The starting design is a minibinder of 74 residues whose two helices lie against a ketosteroid isomerase-like protein from Micrococcales. Its structures and the binding outcomes that follow are all predictions, with no measured affinity behind them.

Target sequence: MSADLTATTLRYYAMVDAGDVDGVIDWFAPEATYWRPGYPPMVGREALREFYGGERVIEYGAHTVEDLLVDGDRVAVRGRFEGELKDGSTARLGFADFLRYDGDGRVVERRSYFDTPAV

Starting design: DILEEYLEILELIFLAYLRNMMRIFKKFLKKAEGSSPEVREDIKKRAKKKFERYFKDFLSNLKFLIKETKKKIN

Computed backbone of the complex, before any changes:
Amino acid sequence: MSADLTATTLRYYAMVDAGDVDGVIDWFAPEATYWRPGYPPMVGREALREFYGGERVIEYGAHTVEDLLVDGDRVAVRGRFEGELKDGSTARLGFADFLRYDGDGRVVERRSYFDTPAV
Amino acid sequence: DILEEYLEILELIFLAYLRNMMRIFKKFLKKAEGSSPEVREDIKKRAKKKFERYFKDFLSNLKFLIKETKKKIN
Repeated sequence: MSADLTATTLRYYAMVDAGDVDGVIDWFAPEATYWRPGYPPMVGREALREFYGGERVIEYGAHTVEDLLVDGDRVAVRGRFEGELKDGSTARLGFADFLRYDGDGRVVERRSYFDTPAV
Repeated sequence: DILEEYLEILELIFLAYLRNMMRIFKKFLKKAEGSSPEVREDIKKRAKKKFERYFKDFLSNLKFLIKETKKKIN
């Protein structure tokens, strides 16, 4: 019942960077909602698999976690991301994620904020 | 098991770093192919800086994981 939400959250970023799409999808609850800037809300694992498995334009990248705070079933993360798009351009940005976990240690709500795309 | 969970995260961090290094190296080799000596030198400088940045990010993630692991042991 008591998942280690620090570990669970760190594992997500490592799985994304490693290209483990199946692991990433399993991290979300089946009914999860992900609010990401530049996209409509992604609801459910089908939408999330479409995003992580095919719609991303990133050739490679790395997340660096700089801060992680846990309060009950909620986690807040601040960090940096660097990646290269398939067109050769570089994406470098700061990010924040606000997560709410269910009782099985899966994310039901995720809200991402970037320091670049919102003006 | 706390130890097993953090070891799995460590493994993923290494895999992500290797994946990134291999992809960066491959792309810079492709960019250098057929380039003049001056252009190749610039490509090498850019590659070195990118490798250095990803290595620093990798170290930062390792340090963060070690810090969190210590909290769970104590």

The binder's first helix runs along a target helix, setting Ile9 against Ala7, Leu10 and Arg11, and Leu12 against Ala14 and Met15. Farther along, binder Arg23, Ile24 and Lys27 gather around the target's Tyr60. The second helix follows the target's strands: binder Tyr54 covers Tyr60 through Ala62, Asn61 hydrogen-bonds to exposed backbone, and Phe64 nestles between helix and strand. Each mutant alters the binder and is compared with the baseline, the best design up to that point.

What does p.Asn61His/p.Phe64Tyr do?

Prediction: Affinity is lower. In the baseline, Asn61 bonds to the backbone of target His63 and Val65, while Phe64 rests on Leu10, Val65, Asp67 and Leu68. The mutant cannot be placed reliably, so its contacts are unknown. A rigid imidazole may suit the strand edge poorly, or the added hydroxyl may crowd the neighboring patch.

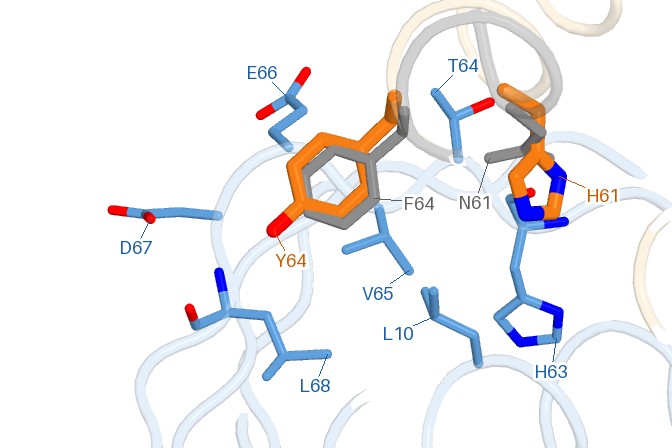
Binder p.Asn61His/p.Phe64Tyr beside target Leu10 and His63 through Leu68, with old side chains gray, new ones orange and the target blue. Dashes in these pictures mark polar contacts in a single prediction; a bond that most other predictions lack is treated as absent in the text.

How does p.Leu12Ile/p.Arg53Lys fare?

Prediction: Affinity is much lower. Leu12 normally touches target Ala14 and Met15, and Arg53 forms a salt bridge with target Glu82. Both mutations look conservative, yet no dependable pose emerges. Isoleucine branches closer to the backbone and lysine offers fewer hydrogen bonds, but either or both could be responsible.

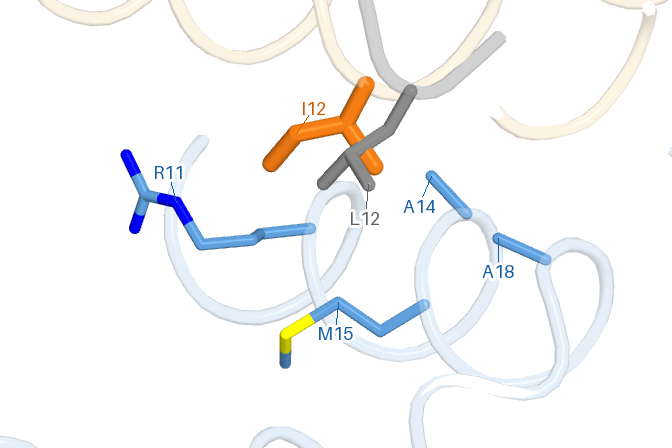
Binder p.Leu12Ile near target Arg11, Ala14, Met15 and Ala18.

What happens with p.Leu15Met/p.Lys50Gly?

Prediction: Affinity is about the same, and the baseline stays. Methionine only grazes target Ala18, as leucine does. Glycine gives up Lys50's hydrogen bond to target Tyr60 and salt bridge to Glu84. Those links appear dispensable, perhaps because water competes well for exposed polar groups.

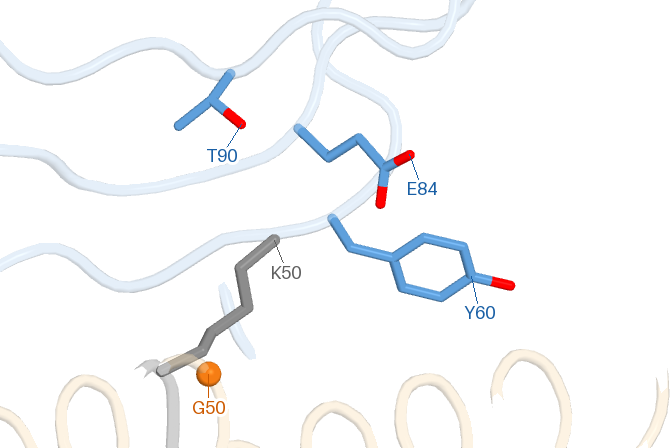
Binder p.Lys50Gly with target Tyr60, Glu84 and Thr90.

Where does p.Tyr54Gln leave the design?

Prediction: Essentially unchanged in affinity. Tyr54 spreads over target Tyr60, Gly61, Ala62 and Glu82, also bonding to the Glu82 backbone. Glutamine retains just the Tyr60 contact, which binder Asn20 now shares. The large ring evidently matters less than its footprint suggests.

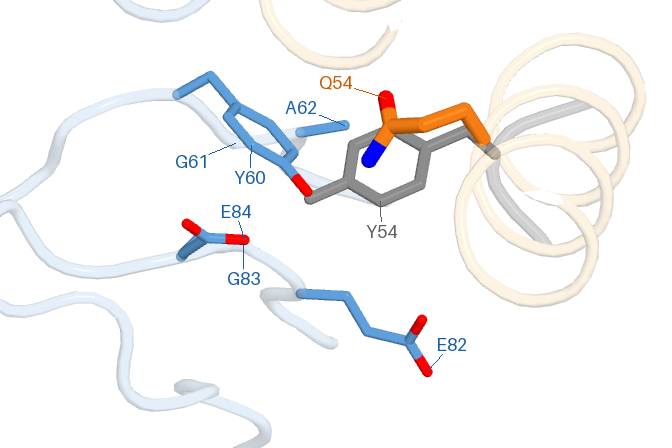
Binder p.Tyr54Gln facing target Tyr60, Gly61, Ala62 and Glu82.

What is the effect of p.Asn61Gln?

Prediction: Affinity is much higher, and this mutant becomes the baseline. Glutamine keeps the hydrogen bond to the target's His63 backbone but drops the one to Val65. Elsewhere, binder Lys27 settles against target Glu84, and binder Asp57 loses its bond to Thr64. These contacts do not explain so large a gain. Plausibly, the longer side chain reaches the strand with less strain, and glutamine also favors a helix more than asparagine does.

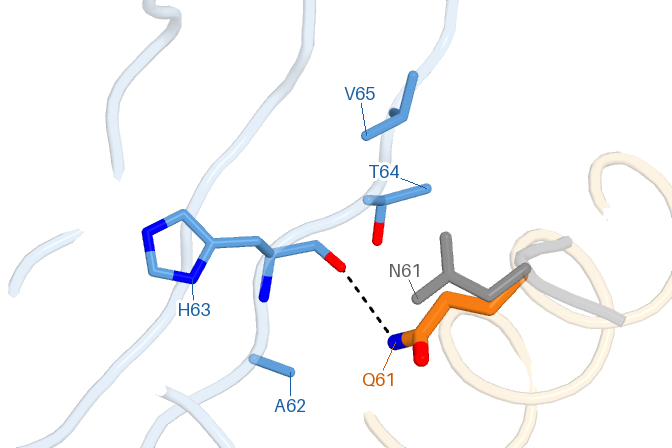
Binder p.Asn61Gln alongside target Ala62 through Val65.

With Gln61 in place, what follows from p.Ile9Asp/p.Ile13Tyr?

Prediction: A large fall in affinity. Asp9 gains a salt bridge to target Arg11 but surrenders isoleucine's packing on Ala7, Leu10 and Arg11. Tyr13 presses on target Ala14, which Ile13 only brushes, and binder Tyr6 loses its hold on Asp4 and Ala7. A charge may be a poor trade for hydrophobic cover here, although the bulky Tyr13 could also be to blame.

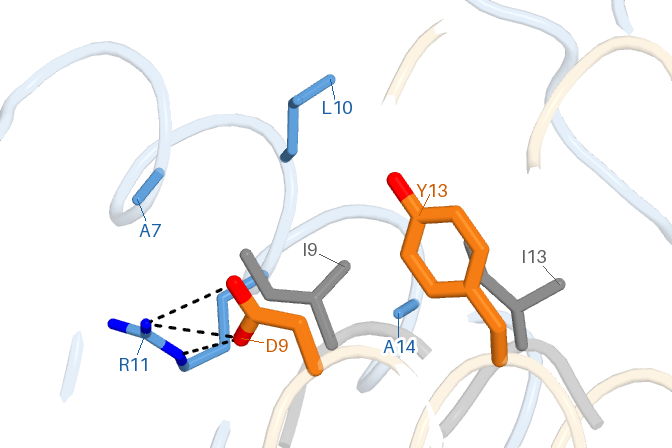
Binder p.Ile9Asp/p.Ile13Tyr against target Ala7, Leu10, Arg11 and Ala14.

What comes of p.Lys27Gln/p.Lys50Pro/p.Glu68Gln?

Prediction: Affinity is far lower, and the complex has no trustworthy arrangement. In the baseline, both lysines pair with target Glu84, while Glu68 touches target Thr6. Since glycine is tolerated at position 50, losing that lysine alone seems an unlikely cause. Proline may disrupt the helix, or removing both partners of Glu84 may be too much.

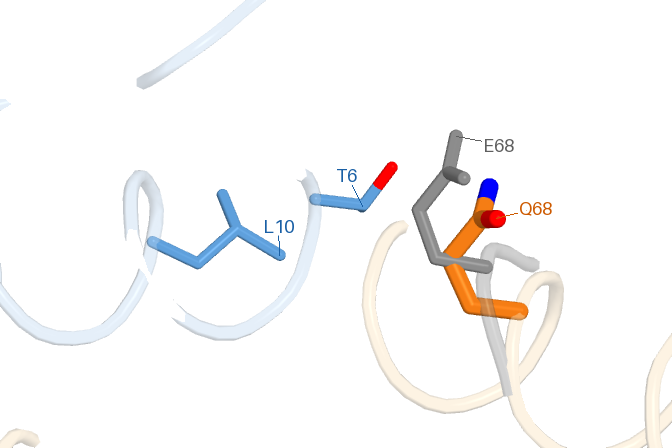
Binder p.Glu68Gln, laid onto the baseline's pose, near target Thr6 and Leu10.

How does p.Arg53Tyr/p.Phe64Lys compare?

Prediction: It comes out lower in affinity. Tyr53 still leans on target Glu82 but cannot form the salt bridge. Lys64 bonds to the target's Val65 backbone, abandoning phenylalanine's broad contact with Leu10 and Val65 through Leu68. A flexible, charged chain probably covers that patch poorly, though its effect is not separated from that of Tyr53.

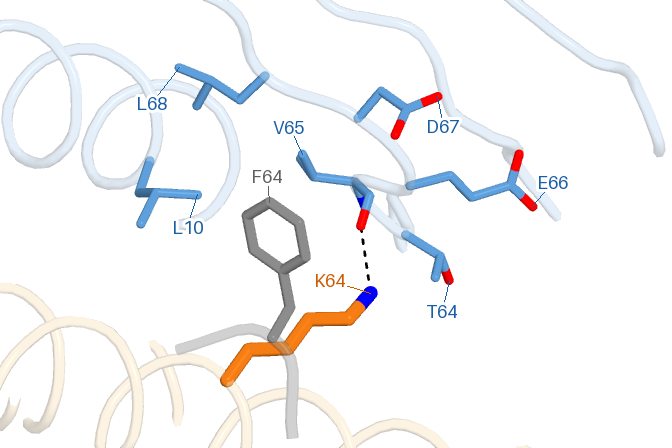
Binder p.Phe64Lys beside target Leu10 and Thr64 through Leu68.

What about p.Asp1Ser?

Prediction: Affinity holds level. Neither aspartate nor serine at the binder's tip makes lasting contact with the target, so removing this charge presumably leaves the interface undisturbed.

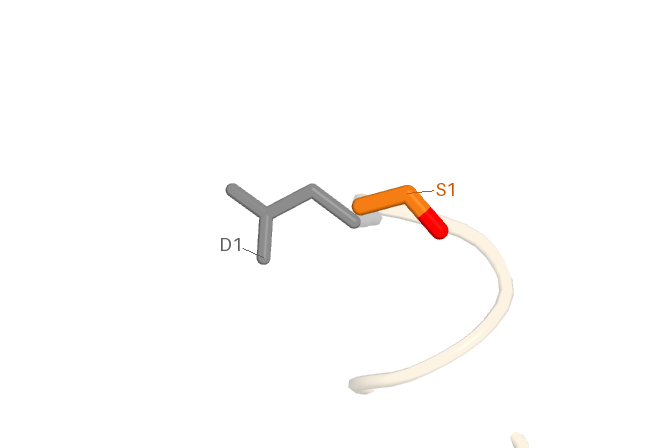
Binder p.Asp1Ser, with no target residue close enough to draw.

What results from p.Arg53Lys/p.Glu68Arg?

Prediction: Much lower affinity. Lys53 keeps the salt bridge to target Glu82, with its nearby positive neighbor now Arg80 instead of Arg92. Arg68 adds hydrogen bonds to target Thr6 and the Leu68 backbone. Meanwhile, binder Phe64 loses touch with Leu68, and binder Tyr6 and Lys50 lose their bonds to Asp4 and Tyr60. The new bonds may come at the expense of the existing fit. Lys53 also appears in an earlier mutant with a large drop, though never alone.

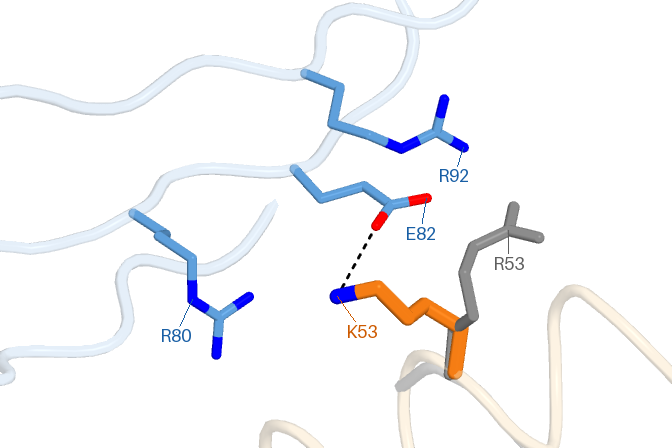
Binder p.Arg53Lys among target Arg80, Glu82 and Arg92.

How does the design respond to p.Leu12Ala/p.Lys27Arg?

Prediction: Affinity drops sharply. Leu12 lies across target Arg11, Ala14 and Met15, whereas alanine scarcely reaches Ala14, and binder Ile9 also slips off Arg11. Arg27 preserves the Glu84 salt bridge and adds contact with target Tyr60. Lost hydrophobic packing is the more obvious explanation, without clearing arginine.

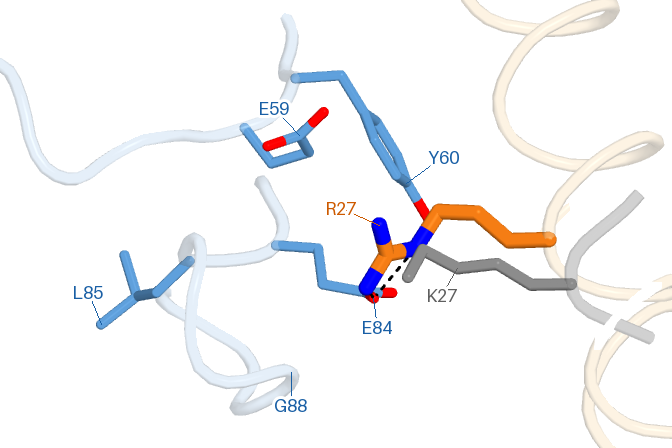
Binder p.Lys27Arg near target Glu59, Tyr60 and Glu84.

What does p.Arg53Met/p.Phe64Leu bring?

Prediction: Affinity is again far lower. Met53 touches target Glu82 without a salt bridge. Leu64 reaches only target Val65, leaving Leu10 and Glu66 through Leu68 without their phenylalanine partner. This hints that position 64 needs the breadth of a flat ring as well as hydrophobicity, with the caveat that Arg53 changes too.

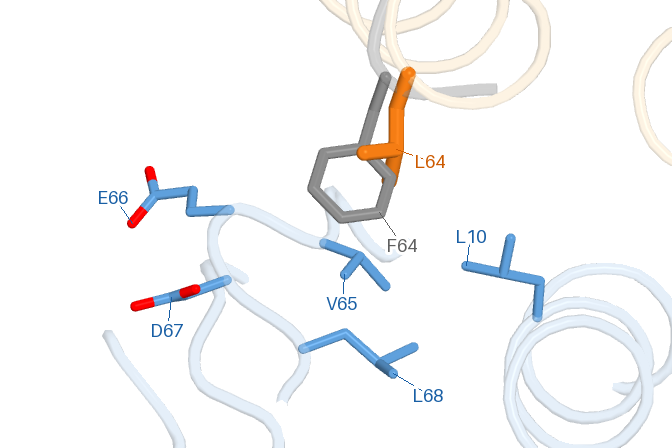
Binder p.Phe64Leu beside target Leu10 and Val65 through Leu68.

What is the outcome of p.Ala16Gly/p.Arg23Ala?

Prediction: Affinity is higher, and both mutations enter the baseline. Gly16 has only a glancing contact with target Asp17 and Ala18, where alanine packs. Ala23 stays against target Tyr60 but loses arginine's salt bridge to Glu59. Binder Lys27 takes over that bridge, and binder Arg19 reaches target Gly19 and the Glu59 backbone. Smaller side chains may let the helix settle more comfortably, though neither mutation can be credited alone.

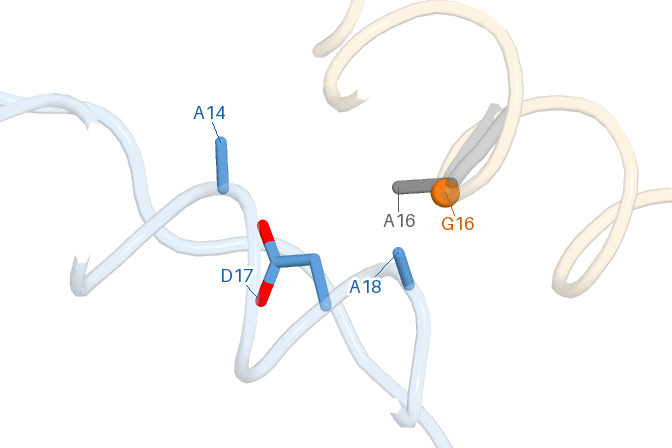
Binder p.Ala16Gly facing target Ala14, Asp17 and Ala18.

On this baseline, how does p.Glu5Gln do?

Prediction: Lower affinity. Glutamine removes a negative charge close to target Asp4 and keeps the packing on Ala7, which sounds helpful. Farther away, however, binder Arg19 loses its bond to the Glu59 backbone and Gln61 loses one to target Asp17, while binder Tyr54 gains one to the Glu82 backbone. The local chemistry does not account for the decline.

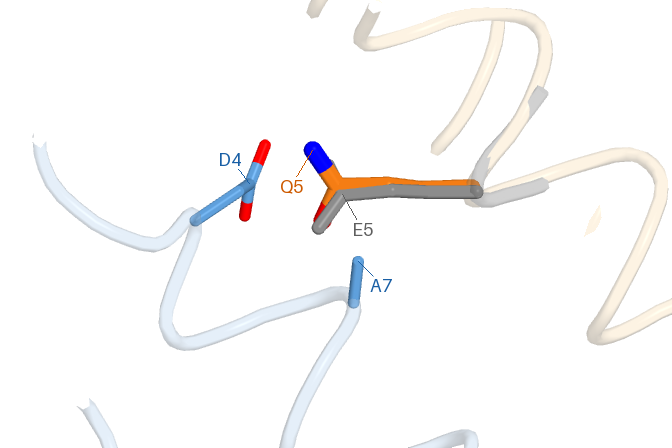
Binder p.Glu5Gln near target Asp4 and Ala7.

What changes with p.Ile9Val/p.Phe14Leu/p.Lys30Arg?

Prediction: Little, as affinity is comparable and the baseline stands. Valine keeps isoleucine's contacts with target Ala7, Leu10 and Arg11, while positions 14 and 30 have no persistent target partner before or after. Position 9 seems to accept a smaller side chain that remains hydrophobic.

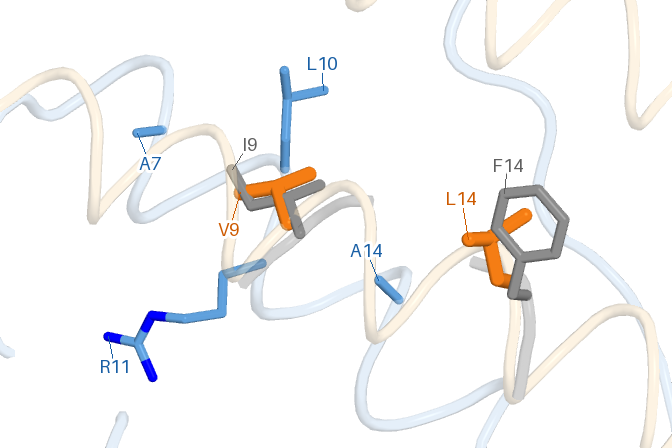
Binder p.Ile9Val/p.Phe14Leu with target Ala7, Leu10, Arg11 and Ala14.

How does p.Glu5Gln/p.Leu15Ile/p.Asp57Ile turn out?

Prediction: Affinity rises, and all three mutations are carried forward. Gln5 again stays on target Ala7 without repelling Asp4. Ile15 packs against target Ala18, which leucine merely skims. Ile57 gives up aspartate's Ala62 contact and salt bridge to target Arg80, but rests on Glu82, replacing a close pairing of negative charges. Because Gln5 alone lowers predicted affinity, the gain probably comes from one or both isoleucines, or from the combination.

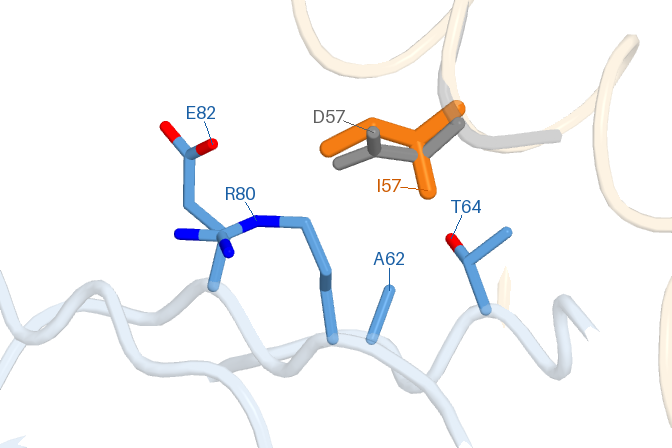
Binder p.Asp57Ile among target Ala62, Thr64, Arg80 and Glu82.

What happens when p.Ile13Tyr/p.Lys27Arg is added?

Prediction: Affinity is much lower, with no convincing pose to inspect. In the baseline, Ile13 just brushes target Ala14 and Lys27 pairs with target Glu84. Each mutation has already appeared in a different mutant with a large loss. Tyrosine may be too bulky between the helices, or arginine may alter the fit near Glu84, but neither is tested alone.

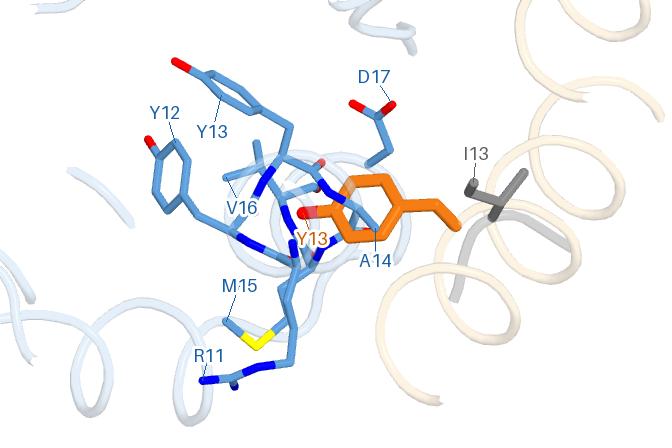
Binder p.Ile13Tyr, laid onto the baseline's pose, beside target Arg11 through Asp17.

Where does p.Arg53Ile/p.Tyr54His stand?

Prediction: Level with the baseline in affinity. Ile53 touches target Glu82, shedding both the salt bridge and arginine's repulsion with Arg92. His54 retains target Tyr60 and Glu82 but leaves Gly61 and Ala62, and binder Ile57 picks up Ala62. The salt bridge thus seems optional here, which points toward position 64 in the earlier mutants that change both 53 and 64.

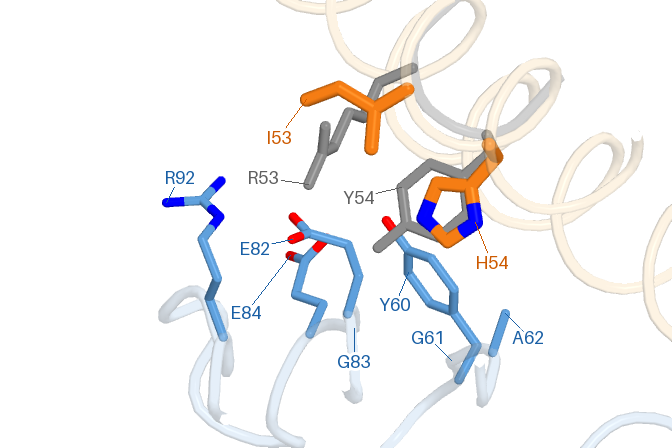
Binder p.Arg53Ile/p.Tyr54His near target Tyr60, Ala62, Glu82 and Arg92.

What does p.Glu68Gln do on its own?

Prediction: No appreciable change in affinity. Glutamine packs on target Thr6 and Leu10 just as glutamate does, suggesting that the negative charge is unnecessary. This also makes it a less likely culprit in the earlier mutant containing Pro50.

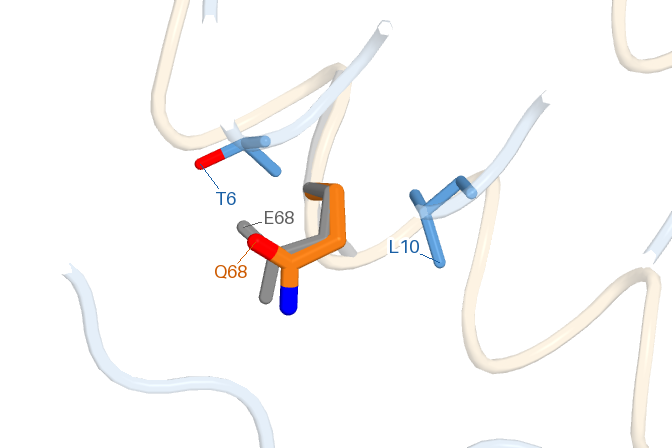
Binder p.Glu68Gln against target Thr6 and Leu10.

The best design overall carries p.Glu5Gln/p.Leu15Ile/p.Ala16Gly/p.Arg23Ala/p.Asp57Ile/p.Asn61Gln. Its predicted affinity is much higher than that of the starting design, and its interface is modelled with confidence.

Final design: DILEQYLEILELIFIGYLRNMMAIFKKFLKKAEGSSPEVREDIKKRAKKKFERYFKIFLSQLKFLIKETKKKIN

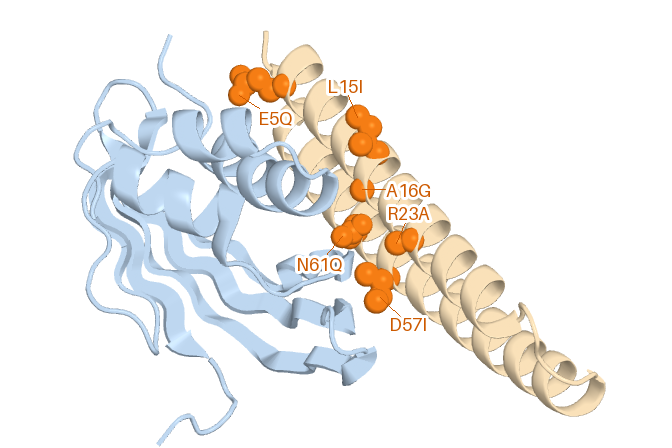
The final complex, with the target pale blue, the binder pale orange and side chains that differ from the start as orange spheres.

What, then, does this target want from a binder? The predictions most clearly favor glutamine at binder position 61, where it bonds to the target's His63 backbone and, in the final design, to Asp17. They also favor hydrophobic cover along the target helix: isoleucine or valine at 9, leucine at 12, and phenylalanine at 64, spanning target Leu10 and the adjoining strand. Small residues at 16 and 23 are favored as a pair, as are isoleucines at 15 and 57 in the company of Gln5. Lys27, facing target Glu84, is worth keeping, since every mutant that replaces it has much lower predicted affinity.

Binder positions 1, 14, 30, 50, 53, 54 and 68 each accept at least one substitute, though not necessarily any. On the evidence of combined mutations, the predictions argue against a charge at 9, tyrosine at 13, shrinking or reshaping Leu12, replacing Phe64, proline at 50, and Lys53 together with Arg68. Across this surface, they favor a well-fitted side chain over an extra salt bridge or hydrogen bond.